Biochemist: The target is NADH-quinone oxidoreductase from a Chloroflexota bacterium, and the binder is a nanobody, with each chain numbered sequentially.

Target sequence: MDVAAVVQALQAAFPDCDVAARAVSIDDTFVTLPVGALRTAIELLHERFDLYHLSTITGIDTGEAVEILYHFWDRRGLTLRIVLPYDALHVASVTDLIPGAAFYEREIIEMLDVMVEGHPDPRPMLLPDDWDEGAPLRKQTEAV

Starting nanobody: EVQLVESGGGLVQAGGSLRLSCVASGIDLSGNANAWYRQPPGNERDWVATIFLDTTTYADSVKGRFTVSRDNAKNTLYLQMNSLEPEDTATYYCWDSWKRIWGQGTLVTVSS

This is the structural model for those sequences.
């Protein structure tokens, strides 16, 4: 996979969006996209670059926002980075494009309290049924 | 604290050349996608060229005439502009995609 060509194609596909790119290591490049561009970006990766292998989805509460990272792999990593503000914790499901994503998306819903719109089965799977302490990977906000 | 500062603009006759520089401070340009844009008088900002790692891409209107490069040791982005045409008259801006910051611009005027 030619990472610079992928970055160029994503930037060209979303010219009115601030598509950011950074080589975070020799083997991994992060591309930041608006949440609304996610599904079209995945379609582009599939159709133009044959980049089908989603290794995992990870979520991070940074203390300022929730980041959702879609880790693709073809000899090198290409990670689509979505930044969700705390007042808009939602993203569209990608399970219709990548059926194997369903498990990772359930984890994000459960652990970070993110609404994944159109998920086929959003029920909790990792936490006990009687869990009532909120999403365990969310940072606790201190009073300011 | 994070700054991009363009320089090298000026008045040049058609067919001439200019080299623009963009010096970054408070940010390391290496590893990021960086670009040059231009805004012709009375028009919207147009993409000119992008560099990411060792790959460069160009708008069709400048391909073969302009060259983008970066000196990581000097933390400086360059645009070499050759065979300038009056249609190249614009304020030229450098941009860092990761920090989402613009320089203040440098004016290039190409007279016929």
């Amino acid at each position: 996979m030619d990472v610079a060509a992928v970055v160029q194609a994503l930037q060209a596909a979303f010219p009115d969006c601030d598509v950011a790119a950074r080589a975070v290591s020799i083997d991994d490049t992060f591309v930041t996209l608006p949440v609304g561009a996610l599904r079209t970006a995945i379609e582009l990766l599939h159709e133009r670059f044959d980049l089908y292998h989603l290794s995992t989805i990870t979520g991070i509460d940074t203390g300022e926002a929730v980041e959702i990272l879609y880790h693709f792999w073809d000899r090198r990593g290409l990670t689509l980075r979505i930044v969700l503000p705390y007042d808009a914790l939602h993203v569209a499901s990608v399970t219709d494009l990548i059926p194997g994503a369903a498990f990772y998306e359930r984890e994000i819903i459960e652990m970070l309290d993110v609404m994944v719109e159109g998920h086929p089965d959003p029920r909790p799977m990792l936490l006990p049924d009687d869990w009532d302490e909120g999403a365990p990977l969310r940072k606790q906000t201190e009073a300011v | 604290e994070v700054q991009l500062v363009e320089s090298g603009g000026g008045l040049v006759q058609a067919g001439g050349s200019l080299r623009l520089s963009c010096v970054a401070s408070g940010i390391d340009l290496s590893g990021n996608a960086n670009a040059w844009y231009r805004q012709p008088p009375g028009n919207e900002r147009d993409w000119v060229a992008t560099i990411f790692l060792d790959t460069t891409t160009y708008a069709d209107s400048v391909k073969g005439r302009f060259t983008v490069s970066r000196d990581n040791a000097k933390n400086t982005l360059y645009l070499q502009m050759n065979s300038l045409e009056p249609e190249d008259t614009a304020t030229y801006y450098c941009w860092d995609s990761w920090k989402r910051i613009w320089g203040q611009g440098t004016l290039v005027t190409v007279s016929s």

Structural biologist: All the structures and outcomes here come from computed predictions, not from laboratory measurements.

Biochemist: The first design combines T55I in CDR2 with R100G in CDR3. How does it fare?

Structural biologist: It is expected to reduce affinity, so the starting nanobody remains the current lead. There, Thr55 rests against the target's Ala4, while Arg100 lies along the target's Asp18, forming a salt bridge and a hydrogen bond to its backbone. Glycine has no side chain to make that salt bridge, a plausible cost. But the variant cannot be placed reliably, and either change could be responsible.

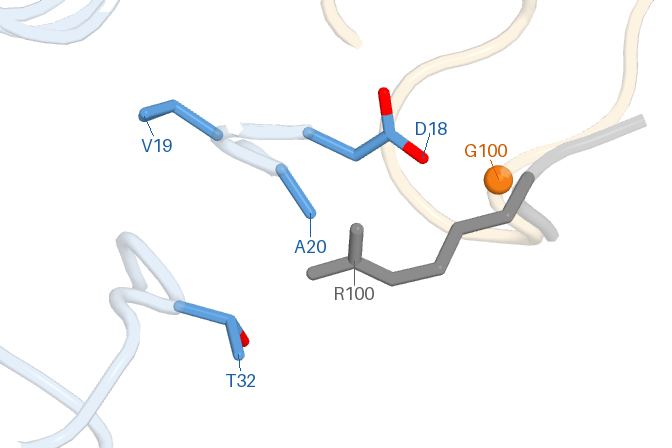
R100G near target Asp18, Val19 and Ala20, with the old side chain gray, the new one orange and target residues blue. The close-ups each come from a single predicted structure, whose polar contacts are dashed; some don't hold up in repeat predictions, and the text doesn't count them.

Biochemist: What about N32E in CDR1 with W98F in CDR3?

Structural biologist: That pair is expected to reduce affinity sharply. In the current lead, Asn32 hydrogen-bonds to the target's Arg22, and Trp98 covers target strand residues Ala20, Ala21, Arg22 and Phe30. Glutamate could pair with arginine but is longer than asparagine, and phenylalanine offers less surface than tryptophan. With no dependable pose, either misfit is only a possibility.

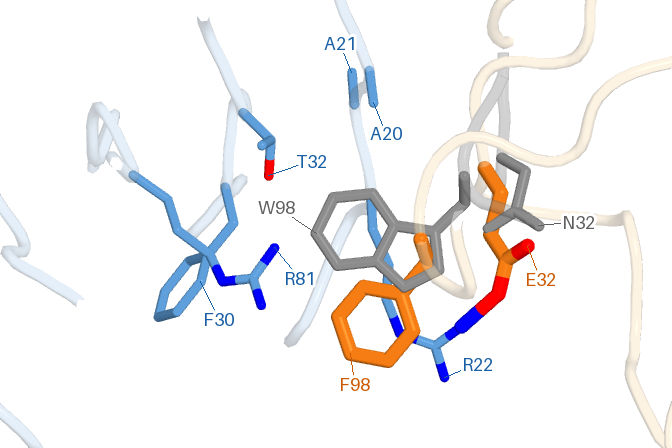
W98F and N32E beside target Ala20, Ala21, Arg22 and Phe30.

Biochemist: And R100L alone?

Structural biologist: A large reduction in affinity is expected. Leucine keeps some of arginine's hydrocarbon bulk but offers the target's Asp18 neither a charge nor a side-chain hydrogen bond. The binding position becomes uncertain, which suggests that the starting nanobody depends on this polar contact.

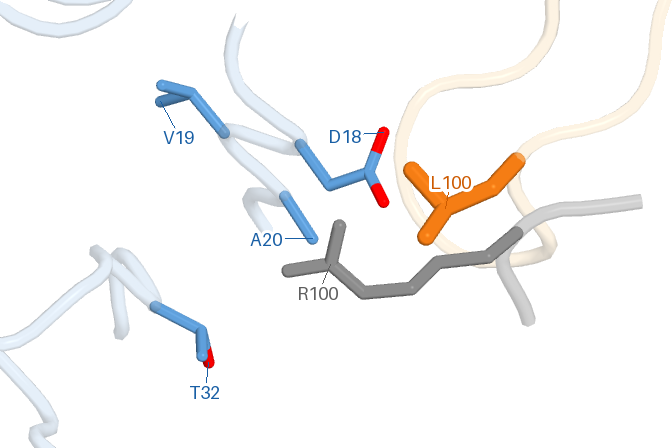
R100L near target Asp18, Val19 and Ala20.

Biochemist: What do G31Q and N32D do together in CDR1?

Structural biologist: They are expected to enhance affinity, and this design becomes the current lead. Gln31 keeps the backbone-to-backbone hydrogen bond that glycine made with the target's Ala23. Asp32 turns the hydrogen bond to the target's Arg22 into a salt bridge, adding negative charge with almost no difference in shape. That seems the likelier benefit, although the changes arrive together. Elsewhere, the binder's Trp98 gains contact with target Arg81, while its Phe52 leaves target Ala23 and its Arg100 stops packing against target Asp18.

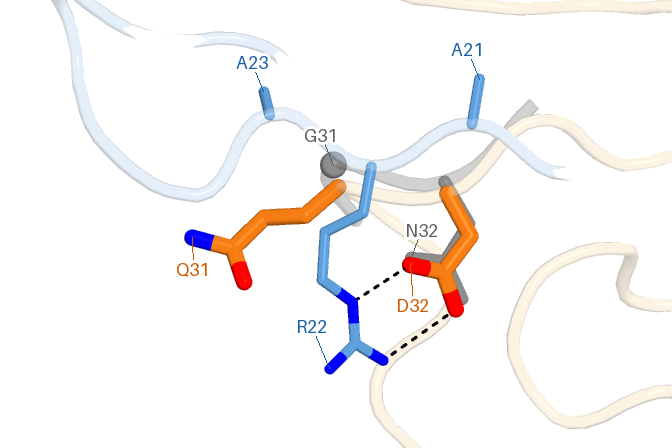
G31Q and N32D alongside target Ala21, Arg22 and Ala23.

Biochemist: With those carried forward, what does T55Q do?

Structural biologist: Affinity is expected to stay about the same, so the current lead stands. Glutamine leans on Ala4 in the target's helix just as threonine does. Alanine's methyl group offers no hydrogen-bonding partner, so the longer polar side chain may have little to gain.

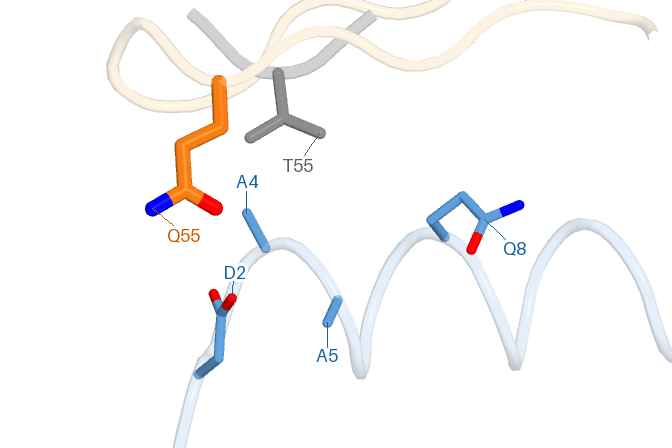
T55Q near target Asp2, Ala4, Ala5 and Gln8.

Biochemist: Next is Q31G, restoring the glycine, with T55L.

Structural biologist: This combination is expected to reduce affinity. Gly31 still makes the backbone bond to the target's Ala23, and Leu55 still touches the target's Ala4, so the contacts don't explain the loss. Glycine might loosen CDR1, or leucine might fit less comfortably.

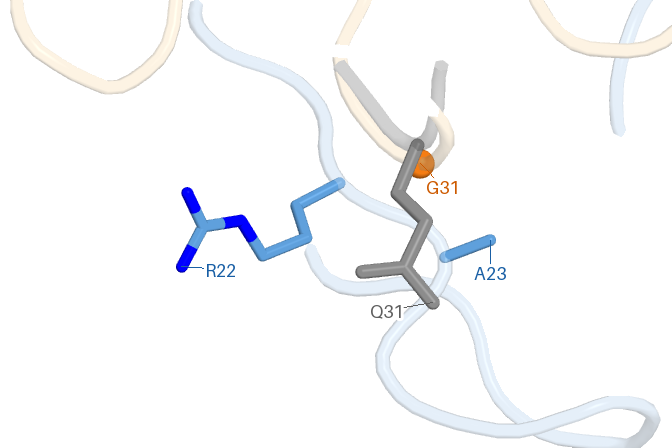
Q31G beside target Arg22 and Ala23.

Biochemist: How does D32V compare with the current lead?

Structural biologist: Expect it to reduce affinity greatly. Valine is branched and nonpolar, so it cannot replace aspartate's salt bridge to the target's Arg22, and no convincing pose emerges. As a lone change, it suggests that this spot needs a polar partner for the arginine.

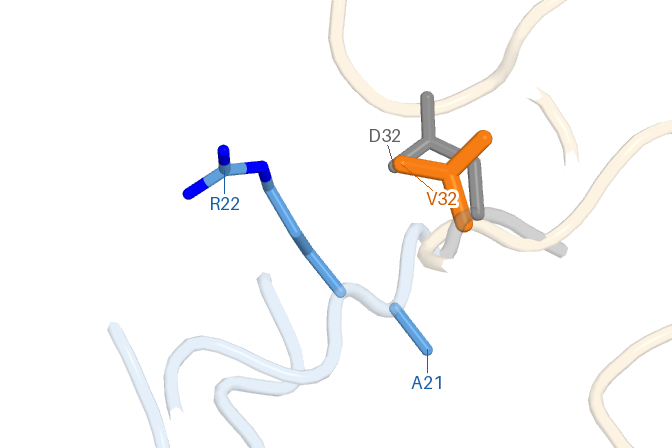
D32V near target Ala21 and Arg22.

Biochemist: What happens with R100L now that the binder has Gln31 and Asp32?

Structural biologist: Again, affinity is expected to fall steeply. In the current lead, Arg100's contact is just a hydrogen bond to the backbone of the target's Asp18, yet with leucine the complex can no longer be modelled with confidence. That bond, or the positive charge near an acidic residue, may matter more than it looks.

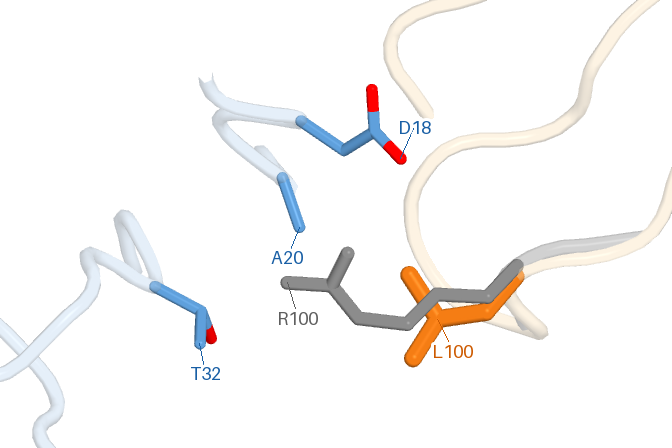
R100L laid onto the earlier design's pose, near target Asp18 and Ala20.

Biochemist: And D32S with T55P?

Structural biologist: Together they are expected to reduce affinity substantially, and the pose is unresolved. Serine is polar, but too short and neutral to reproduce the salt bridge with the target's Arg22. Proline restricts the backbone and could distort CDR2 where Thr55 meets the target's Ala4. Either could account for the result.

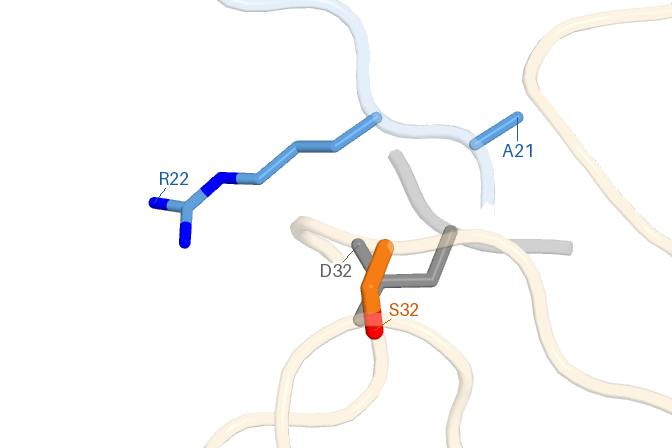
D32S near target Ala21 and Arg22.

Biochemist: The next design pairs D32G with L53M in CDR2.

Structural biologist: Its expected effect is a major reduction in affinity. The binder's Leu53 only grazes the target's Ala23, and methionine is a fairly conservative replacement. Glycine removes the side chain that pairs with the target's Arg22. I suspect that loss more, given the valine result, but there is no trustworthy pose to check.

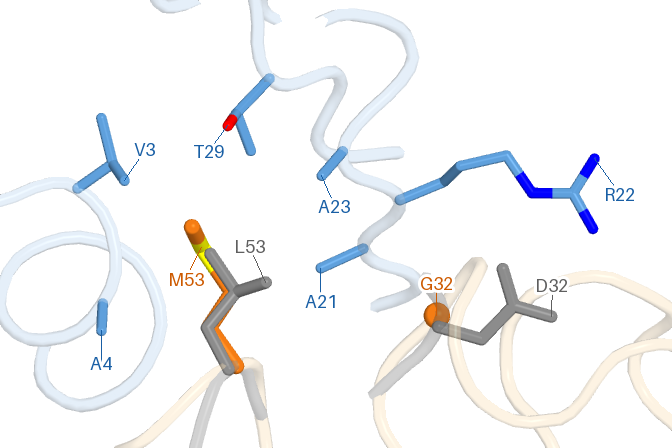
L53M and D32G laid onto the earlier design's pose, near target Ala21, Arg22 and Ala23.

Biochemist: What about W98D with R100Y, both in CDR3?

Structural biologist: These are expected to reduce affinity severely. In the current lead, Trp98 spreads over the target's Ala20, Ala21, Arg22, Phe30 and Arg81. Aspartate might seem suited to those arginines, but it gives up the broad ring that covers the nonpolar surface. Tyrosine also removes the positive charge near the target's Asp18. The placement is uncertain, and the effects cannot be separated.

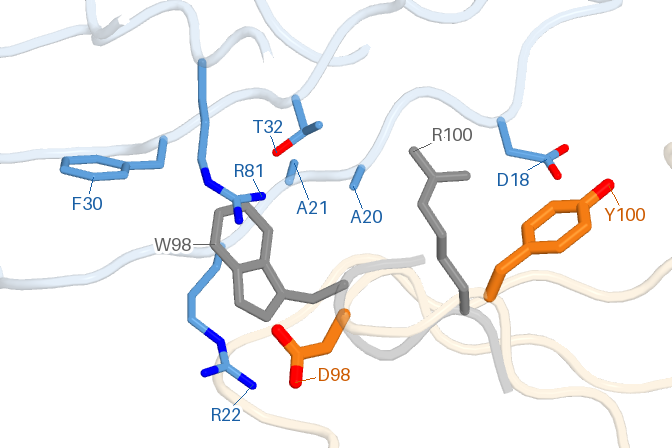
W98D and R100Y laid onto the earlier design's pose, near target Asp18, Ala20, Arg22, Phe30 and Arg81.

Biochemist: And W98Y by itself?

Structural biologist: Even this aromatic swap is expected to reduce affinity by a wide margin, leaving no well-defined complex. Tyrosine has a smaller ring system and a hydroxyl at its tip. I infer that the patch around the target's Ala20 and Phe30 needs tryptophan's size and shape, beyond aromatic character alone.

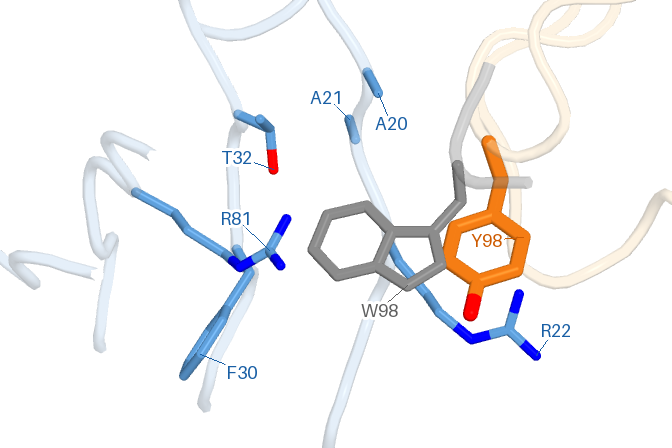
W98Y beside target Ala20, Ala21, Arg22, Phe30 and Arg81.

Biochemist: How do S97F and R100F fare in that same loop?

Structural biologist: Affinity is expected to drop heavily. The binder's Ser97 sits against the target's Ala20 and hydrogen-bonds to the backbone of Ala21. Phenylalanine there could crowd the strand, and at position 100 it lacks arginine's means of bonding to the target's Asp18. Both ideas remain inferences, since the prediction finds no firm placement.

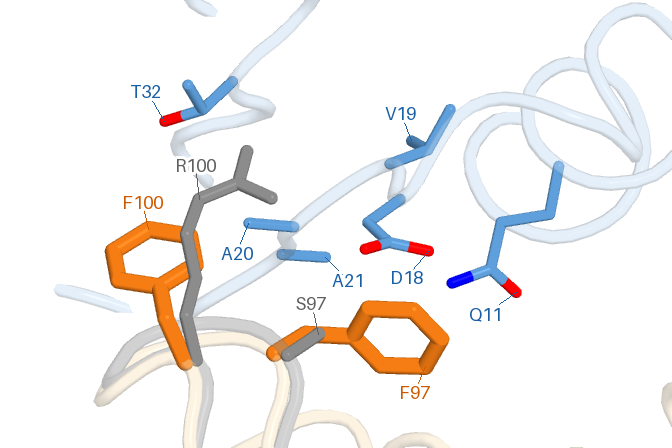
S97F and R100F laid onto the earlier design's pose, near target Asp18, Ala20 and Ala21.

Biochemist: What does K99E do, also in CDR3?

Structural biologist: It is expected to enhance affinity, making this design the current lead. Lys99 hardly contacts the target's Arg22 and carries the same charge. Glutamate forms a salt bridge with that arginine, which now has acidic partners in both CDR1 and CDR3. The charge reversal probably replaces a repulsion with an attraction.

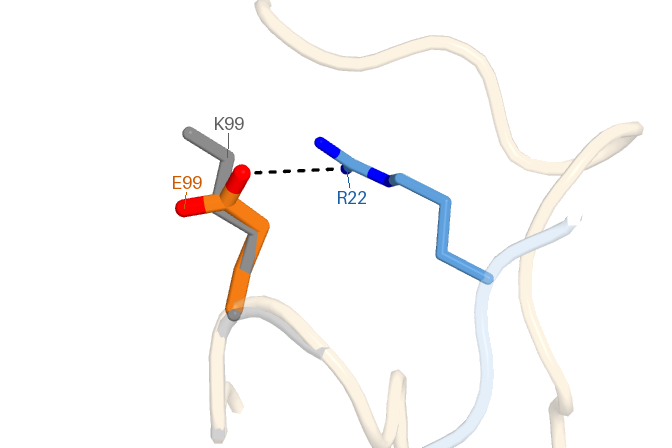
K99E beside target Arg22.

Biochemist: Keeping Glu99, the next design adds Q31Y and, in CDR2, T57R.

Structural biologist: Little difference in affinity is expected, and neither change is kept. Tyr31 retains the backbone bond to the target's Ala23 and also packs against it. Thr57 touches Gln8 on the target's helix, and arginine extends that contact to Gln11 and Ala12. The extra surface brings no net predicted gain, perhaps because holding a flexible side chain still has a cost.

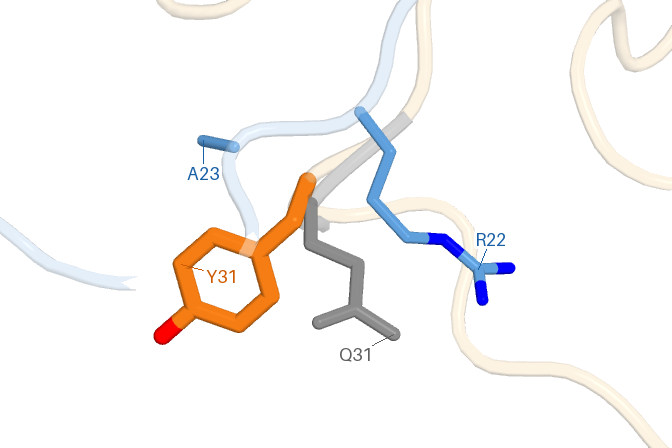
Q31Y beside target Arg22 and Ala23.

Biochemist: And T57I alone?

Structural biologist: That change is expected to reduce affinity markedly. Isoleucine keeps the contact with the target's Gln8 and adds Ala4 and Ala5, so the contacts offer no obvious explanation. Possibly a polar side chain, such as threonine or arginine, sits better beside that glutamine. More packing does not guarantee a better prediction.

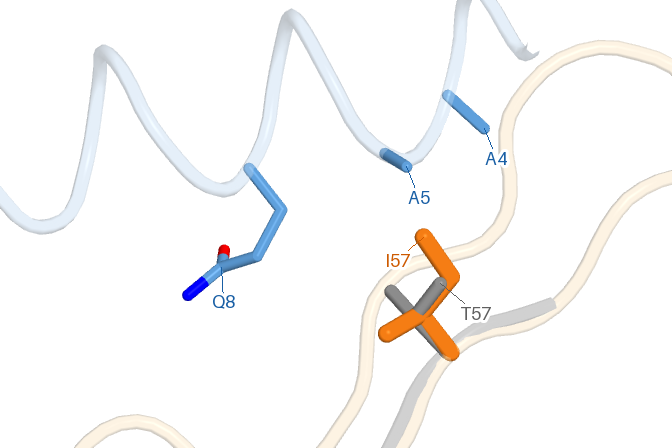
T57I near target Ala4, Ala5 and Gln8, with the old binder laid onto the new pose.

Biochemist: What about A33K in CDR1?

Structural biologist: Enhanced affinity is expected, and this becomes the current lead. The binder's Ala33 makes only a backbone-to-backbone hydrogen bond with the target's Ala21. Lysine preserves it, packs against Ala21, and reaches on to form a salt bridge with target Asp18 and hydrogen bonds with Gln11 and the backbone of Val19. The binder's Trp95 also gains a hydrogen bond to Asp18. Lysine's length and charged tip seem well matched to these oxygen atoms between the target's helix and loop.

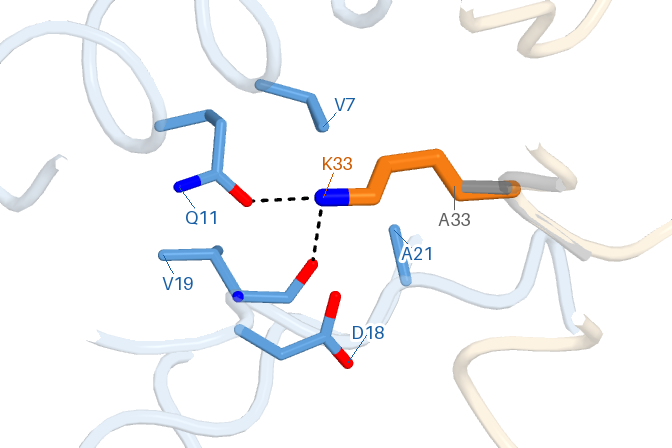
A33K among target Val7, Gln11, Asp18, Val19 and Ala21.

Biochemist: With Lys33 in place, what do D32N and W98F do?

Structural biologist: They are expected to reduce affinity considerably. Asn32 merely rests against the target's Arg22, without the salt bridge. Phe98 still touches the target's Ala21 and Arg22 but loses Ala20, Phe30 and Arg81. The binder's Gln31 picks up a hydrogen bond to Arg22, apparently too little to compensate. Both the lost charge and the smaller ring may contribute.

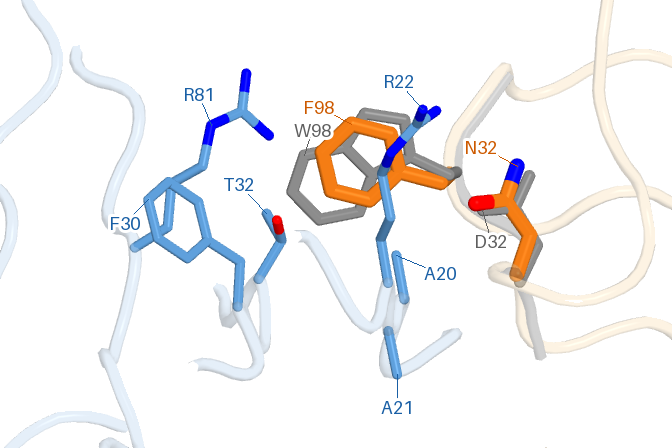
W98F and D32N beside target Ala20, Arg22, Phe30 and Arg81.

Biochemist: Which design is best overall?

Structural biologist: The one carrying G31Q, N32D, A33K and K99E. It is expected to enhance affinity greatly over the starting nanobody, and its interface is predicted with confidence.

Final nanobody: EVQLVESGGGLVQAGGSLRLSCVASGIDLSQDKNAWYRQPPGNERDWVATIFLDTTTYADSVKGRFTVSRDNAKNTLYLQMNSLEPEDTATYYCWDSWERIWGQGTLVTVSS

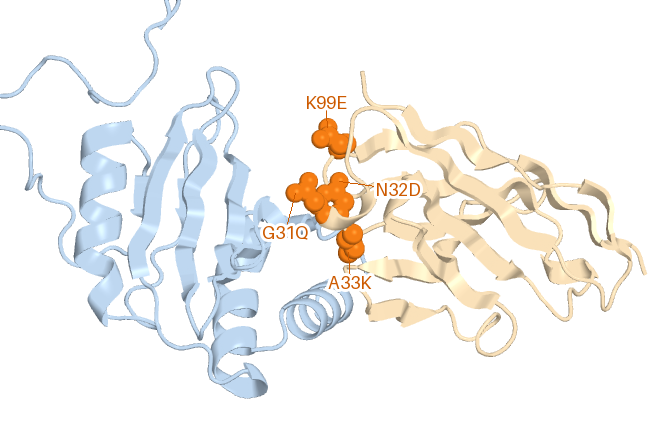
The whole final complex, with the target pale blue, the binder pale orange and side chains that differ from the start as orange spheres.

Biochemist: So what does this target want from a binder?

Structural biologist: The predictions favor backbone pairing with its strand, supported by matching charges. Binder positions 31 and 33 bond to the backbone of target Ala23 and Ala21. Acidic side chains at 32 and 99 meet target Arg22, and a long, positive lysine at 33 reaches target Asp18, which the binder's Trp95 also contacts.

For packing, they favor tryptophan at 98 over the patch around target Ala20 and Phe30, with a small serine at 97. The binder's Phe52, never varied, lies against the target's helix and strands. Arg100 is worth keeping, since every design replacing it fares worse, although it has no clear contact in the final model.

They argue against smaller rings at 98, removing the charge at 32, and isoleucine at 57. Positions 31 and 55 seem to allow some variety, but enlarging side chains there brings no clear predicted benefit once the charges are matched as in the design being compared.